A tryptophan on one of the target's helices lay at the centre of this binding site, with aliphatic and charged side chains nearby and a second helix alongside. The target was a CYTH domain-containing protein from the Terrabacteria group, and the binder was a nanobody of 122 residues. All structures and outcomes here were computational predictions, untested by experiment.

Target sequence: MRNLELKVRCENEEKFRVIEWLAQEHGAIYMRTMKQRDTYFRVRQGRLKLREWWLEEPESFPLIKRSGHTEAEHEDELAGAELIYYKRPNKVGSRISDYDVKPELEPESLRSMLTKALRGTLVVVEKIRVLYEFGRTRIHLDTVKGLGTFVELETIIGKATSLEDAKTEHQIVITFLGLDILSPIASSYSDLLIHA

Starting nanobody: QVQLVESGGGLVQAGGSLRLSCAASGRDFSTYIMGWFRQAPGKERDIVAAISPTTGSTYYADSVKGRFTISRDNAKNTVYLQMNSLKPEDTAVYYCNAQAVNIVIRKFYKSWGQGTQVTVSS

Co-folded model of the target and the binder:
Amino acid sequence: MRNLELKVRCENEEKFRVIEWLAQEHGAIYMRTMKQRDTYFRVRQGRLKLREWWLEEPESFPLIKRSGHTEAEHEDELAGAELIYYKRPNKVGSRISDYDVKPELEPESLRSMLTKALRGTLVVVEKIRVLYEFGRTRIHLDTVKGLGTFVELETIIGKATSLEDAKTEHQIVITFLGLDILSPIASSYSDLLIHA
Amino acid sequence: QVQLVESGGGLVQAGGSLRLSCAASGRDFSTYIMGWFRQAPGKERDIVAAISPTTGSTYYADSVKGRFTISRDNAKNTVYLQMNSLKPEDTAVYYCNAQAVNIVIRKFYKSWGQGTQVTVSS
């Protein structure tokens, strides 16, 4: 799986809200809100992570208001998990990422095994992610624990979308969300947390 | 493509009102998200308000909520910004903006007006 990706920091909460409004009004489709926990492991090359996620209810207006019960760390049952290995250039601006993804049915057992085998975890990244889709582009509105707010775009490169078509759509989305004036980030959330 | 011309700027005392107009020429005005942005000297251009072409949904910057109202008249190809209770902090060049996406031909259209000065004296 290959994606054309961009990550930008959005440190103004108002700007974060206008980006979401622009996505909706340009016809991006709300997909879901997720709590994600990415456990990164020490590996010699690339990045290896176990991603666990839980579905969250979207915020109100025009969407239905949520109860806001946090209870606890057990507010919902695990919705899914994946083991993800990838390599990505640490390059400012848009870059191509190549991923190997394997669904995991028993993430707790796998996390324990990998923690032992790979001498612990490197870092745990926790975030709330709001997902919109525009064509082949996933628009991620991320609130990352300990780091703040970010917008990440992932435009799929594949059978139905050539690299040139992906670049064109990617740039259209960058422009209509106004991301070209924000600070692009070359680093992963894991790197930002390690060096914080 | 659409071309945009702003009018209605000027000098006004704090607490006063102004109404900005933006006349659009070209086709398909009714398909554009219309917006007002402002830029004070030495600052970046920031959104003030925007209005959806289809739903009439609006967005307002926190600094103007309750004081400014955006509206559009598709019959006249015009968008308005009614500015009430003006403050010296509202002093800026105000720009009209139009945006649309045609996903079939994969094109994004964005146009800016030339800007109109608003000056609010204390």
């Amino acid at each position: 799986m290959r994606n054309l990706e961009l990550k930008v920091r959005c440190e103004n909460e108002e700007k974060f809200r206008v980006i979401e409004w622009l996505a909706q009004e340009h016809g991006a489709i709300y997909m879901r809100t997720m709590k994600q926990r990415d456990t990164y492991f020490r590996v010699r090359q690339g990045r290896l992570k176990l991603r666990e996620w839980w579905l969250e209810e979207p915020e109100s207006f025009p969407l239905i208001k949520r109860s806001g019960h946090t209870e606890a760390e057990h507010e919902d049952e695990l919705a899914g998990a994946e083991l993800i290995y990838y390599k990505r250039p640490n390059k400012v601006g848009s870059r191509i990422s190549d991923y190997d993804v394997k669904p995991e049915l028993e993430p707790e057992s796998l996390r324990s095994m990998l923690t032992k085998a790979l001498r612990g975890t490197l870092v745990v990244v926790e975030k709330i992610r709001v997902l919109y889709e525009f064509g082949r582009t996933r628009i991620h509105l991320d609130t990352v624990k300990g780091l703040g707010t970010f917008v990440e775009l992932e435009t799929i490169i594949g059978k139905a979308t050539s690299l040139e078509d992906a670049k064109t759509e990617h740039q259209i989305v960058i422009t209509f969300l106004g991301l070209d004036i924000l600070s692009p980030i070359a680093s992963s959330y894991s790197d930002l947390l390690i060096h914080a | 493509q659409v071309q945009l011309v702003e009018s209605g700027g000027g000098l006004v005392q704090a607490g006063g009102s102004l109404r900005l107009s933006c006349a659009a020429s070209g086709r398909d005005f009714s398909t554009y998200i219309m917006g007002w942005f402002r830029q004070a000297p030495g600052k970046e251009r920031d959104i003030v308000a925007a209005i959806s072409p289809t739903t009439g949904s609006t967005y307002y910057a926190d600094s103007v909520k309750g004081r400014f109202t955006i509206s559009r008249d598709n019959a006249k190809n015009t968008v308005y910004l009614q500015m009430n209770s003006l403050k010296p902090e509202d002093t800026a060049v105000y720009y009209c903006n139009a945006q649309a996406v045609n996903i079939v031909i994969r094109k994004f259209y964005k146009s800016w007006g030339q800007g109109t000065q608003v000056t609010v004296s204390s």

Numbering ran sequentially along each chain, without an antibody scheme, making the tryptophan W21. Every candidate carried replacements in the binder and was made from, and compared with, the incumbent, the best design up to that point.

The first candidate was T55Y, in CDR2, where the threonine only grazed the target's E25. The change was predicted to hurt binding severely. No reliable complex emerged. The aromatic ring may have been too bulky here, though so slight an original contact explained little.

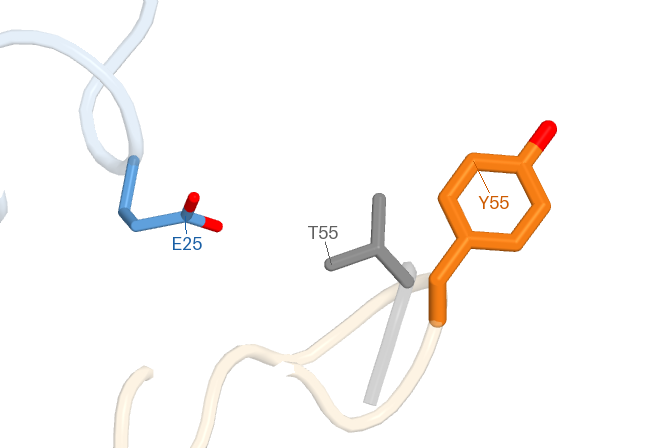
T55Y overlaid on the earlier design's pose near E25, with the old side chain gray, the new one orange and target residues blue. These views use one predicted model apiece and draw its polar contacts as dashes; the text follows the consensus of the predictions, so the two can differ.

S52T altered a CDR2 serine that hydrogen-bonded to the target's E25. Introducing it sharply lowered the predicted affinity, and the binder could not be placed with confidence. Threonine retains a hydroxyl, so its extra methyl group was the likely problem.

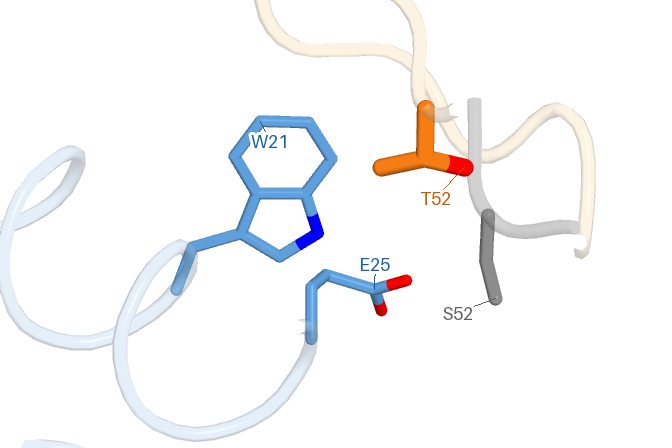
S52T beside the target's W21 and E25.

S52G removed the same side chain, along with its bond to E25. By the model's reckoning, this variant was a stronger binder, and it became the incumbent. G52 only brushed the target's W21 and E25, but the binder's S57 gained a hydrogen bond to E25. Its R106 also came near the target's like-charged R136. Freeing space probably let CDR2 settle better, with S57 taking over the polar contact.

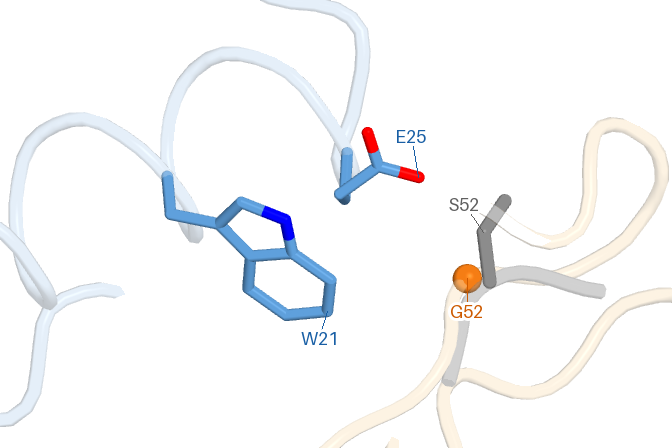
S52G with the target's W21 and E25.

Y59N replaced a CDR2 tyrosine that packed against the target's R17, V18 and W21 and hydrogen-bonded to the backbone of E14. Predicted binding went down relative to the incumbent. N59 reached only W21, and the binder's V101 lost contact with the target's I172. A short polar side chain apparently covered this greasy patch poorly.

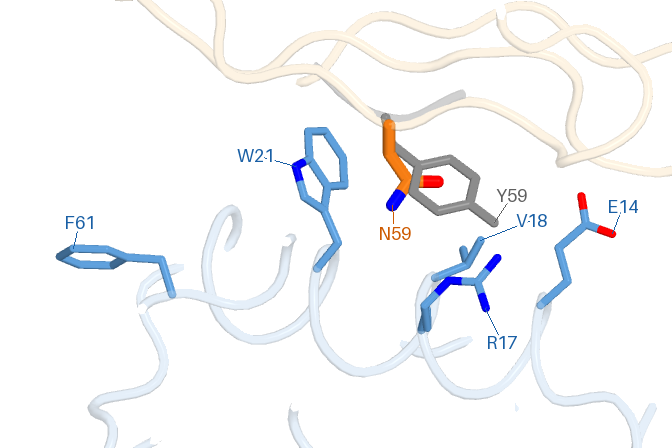
Y59N near the target's E14, R17, V18 and W21.

A50V/Y59T/A100E/R106K changed that tyrosine again, together with A50 in CDR2, which rested on the target's W21. In CDR3, A100 skimmed the target's H26, while R106 lay against T168 and near R136. The combination was computed to hurt binding badly and gave no dependable pose. Crowding at 50 or lost packing at 59 was plausible, but no single replacement could be blamed.

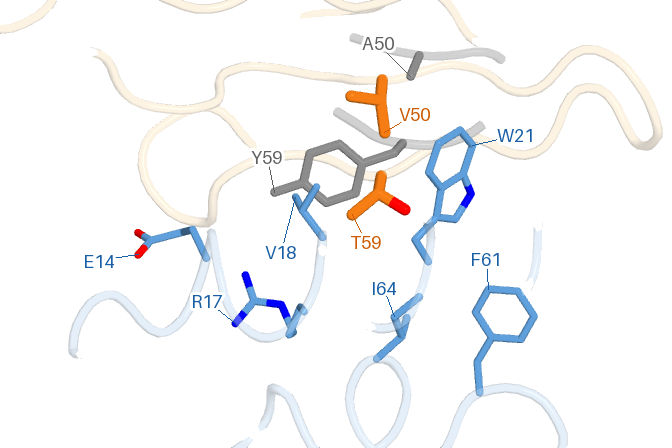
Y59T and A50V with the target's E14, R17, V18 and W21.

I33H/V101L/R106W/K107L involved CDR1 and CDR3. I33 had packed against the target's W21, E25 and H26, and V101 against H26, I172 and F176. R106 met T168, and K107 had marginal contact with I172. Introducing the set greatly lowered the modelled affinity, leaving the docking uncertain. Polarity at 33 or added bulk in CDR3 might have been responsible.

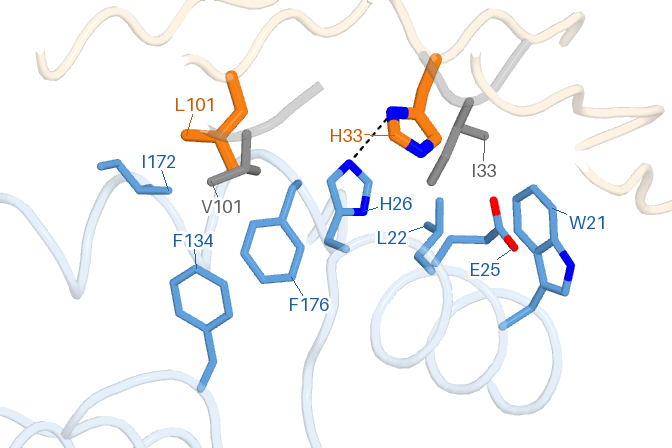
I33H and V101L among the target's W21, E25, H26, I172 and F176.

Y59W exchanged the tyrosine lying over the target's E14, R17, V18 and W21 for another aromatic residue. The model rated this variant a stronger binder, making it the incumbent. W59 packed against E14, V18 and W21, and the binder's V101 gained contact with the target's F134. The hydrogen bond to E14 was gone, suggesting that nonpolar coverage mattered more than the hydroxyl.

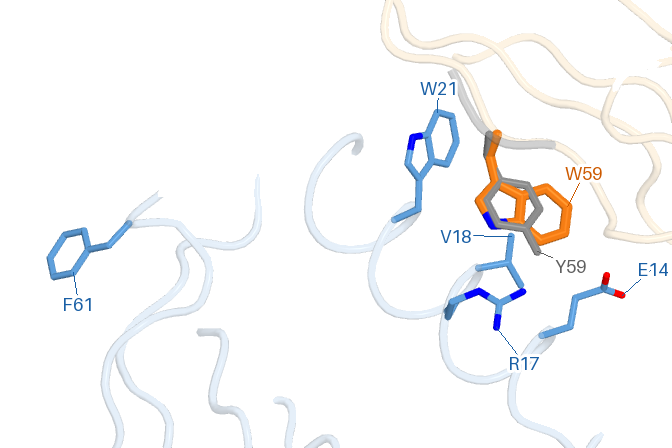
Y59W beside the target's E14, R17, V18 and W21.

In I33V/Q99E/V101N/K107R, the outgoing I33 had contacted the target's W21, E25 and H26, and V101 its F134 and F176. Q99, in CDR3, lightly touched H26 and F176, as K107 did I172. Predicted binding fell far below the incumbent's, with no credible pose. Putting a charge and an amide beside the target's phenylalanines may have been costly, although neither was tested alone.

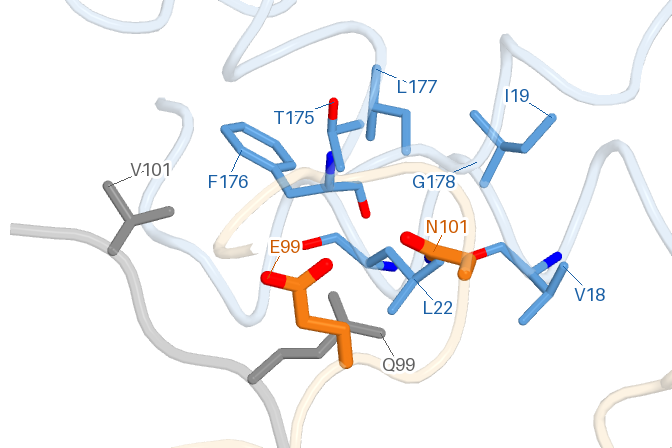
V101N and Q99E overlaid on the earlier design's pose, near the target's L22, T175 and F176.

T58R replaced a CDR2 threonine at the fringe of the target's W21. The change was predicted to be neutral for binding and was not retained. R58 made equally little contact, so the side chain probably pointed away from the interface.

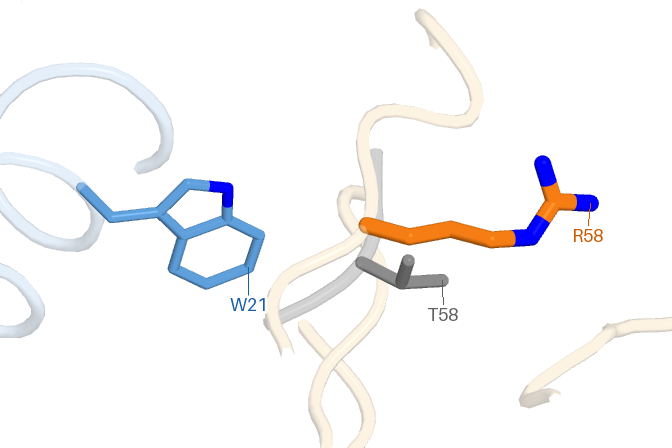
T58R next to the target's W21.

V101A shortened the valine that lay against the target's F134 and F176. Introducing it left the predicted affinity about the same, and the incumbent stayed. A101 kept F176 but lost F134, implying that a small nonpolar group was sufficient here.

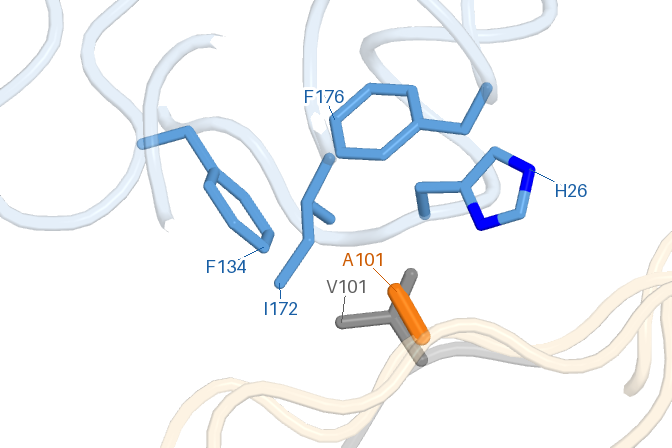
V101A with the target's H26, F134, I172 and F176.

W59L put an aliphatic side chain in place of the ring covering the target's E14, V18 and W21. By the model's reckoning, the variant bound about as well as the incumbent, which remained in place. L59 held V18 and W21, and the binder's framework residue I47 gained contact with V18. The position seemed to need hydrophobic bulk more than aromaticity.

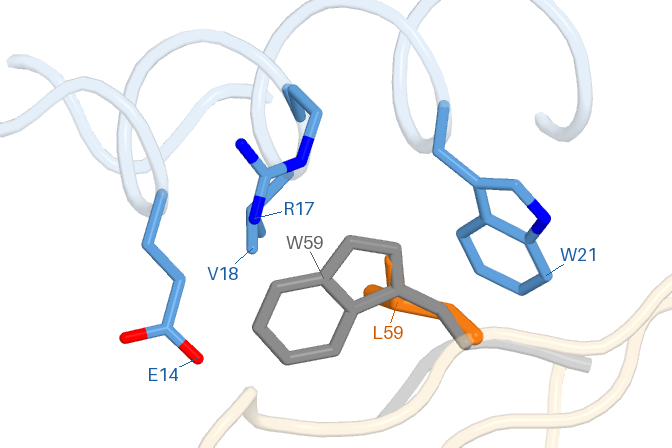
W59L near the target's E14, R17, V18 and W21.

S57R/V101G/R106P/F108K spanned CDR2 and CDR3. S57 had hydrogen-bonded to the target's W21, and V101 had touched F134 and F176. R106 lay against T168 and formed a salt bridge with D165, while F108 covered I172, T175 and F176. Computed binding dropped steeply, and no trustworthy complex was found. Lysine on a hydrophobic patch, a lost hydrogen bond or an altered loop shape could each have contributed.

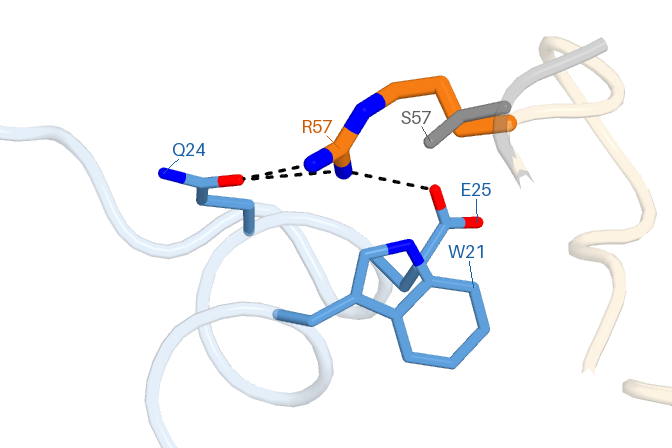
S57R beside the target's W21, Q24 and E25.

G52V added a side chain where glycine just skirted the target's W21 and E25. The change was predicted to hurt binding heavily, and the pose became unreliable. Together with the threonine result, this suggested there was too little room for a branched side chain, whether polar or not.

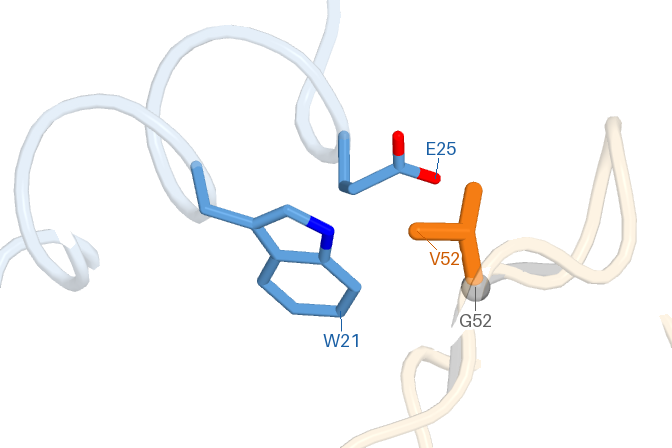
G52V overlaid on the earlier design's pose, with the target's W21 and E25.

S57V replaced the serine hydrogen-bonded to the target's W21. Introducing it lowered the expected affinity by a wide margin, and the model settled on no convincing arrangement. Valine lacks the hydroxyl and is bulkier, and either difference could have mattered.

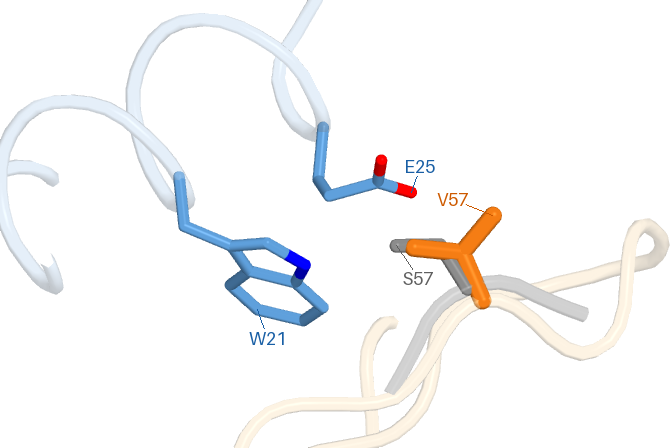
S57V overlaid on the earlier design's pose, near the target's W21 and E25.

I33V/W59F/R106L/F108L touched all three CDRs. I33 had met the target's W21, E25 and H26, and W59 its E14, V18 and W21. R106 paired with D165 and lay near T168 and R136, while F108 sat on I172, T175 and F176. The model judged this variant a stronger binder, and it became the incumbent. V33 and L108 preserved their predecessors' contacts, F59 packed against R17, V18 and W21, and L106 against D165 and E169. The backbone of the binder's T58 gained a hydrogen bond to W21, while its D62 stopped packing against E14. Escaping repulsion from R136 may have offset the lost salt bridge, but credit belonged to the set as a whole.

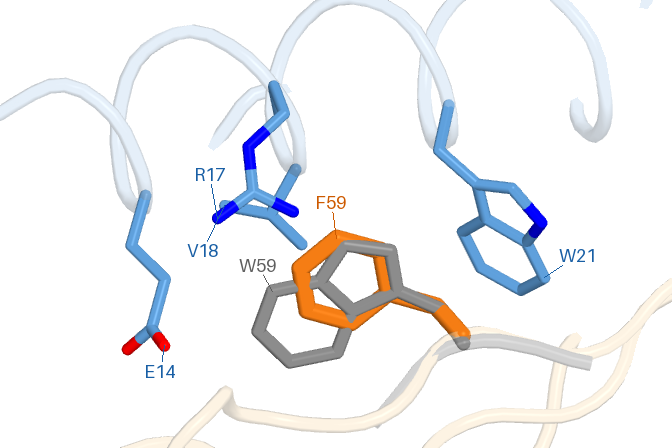
W59F with the target's E14, R17, V18 and W21.

That candidate was the best overall, carrying I33V/S52G/Y59F/R106L/F108L relative to the start. It had a confidently modelled interface and was predicted to bind far better than the original.

Final nanobody: QVQLVESGGGLVQAGGSLRLSCAASGRDFSTYVMGWFRQAPGKERDIVAAIGPTTGSTFYADSVKGRFTISRDNAKNTVYLQMNSLKPEDTAVYYCNAQAVNIVILKLYKSWGQGTQVTVSS

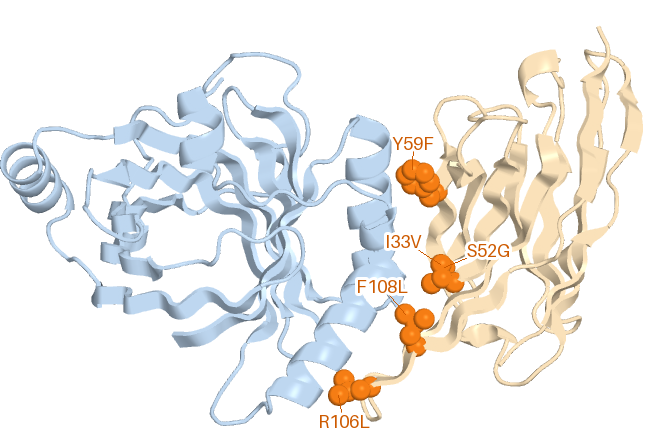
The final complex, with the target pale blue, the binder pale orange and side chains that differ from the start as orange spheres.

The predictions favored a binder that enclosed the target's W21 with nonpolar residues at 33, 50 and 59. Position 59, which also covered V18, did well with tryptophan, leucine or, within a combination, phenylalanine, and worse with asparagine. Beside the target's E25, the preference was for glycine at binder position 52 and serine at 57, which hydrogen-bonded to both W21 and E25. At the rim, the framework's D62 formed a salt bridge with the target's R17, though it was never varied.

The other anchor was the target's hydrophobic patch of F134, I172, T175 and F176, met by the binder's V101, I103 and L108. Alanine sufficed at 101, and the best design had leucine at 106. The predictions argued against branched side chains at 52, valine at 57 and tyrosine at 55. They also discouraged polar or charged residues facing the hydrophobic patch, although that evidence came only from combined replacements.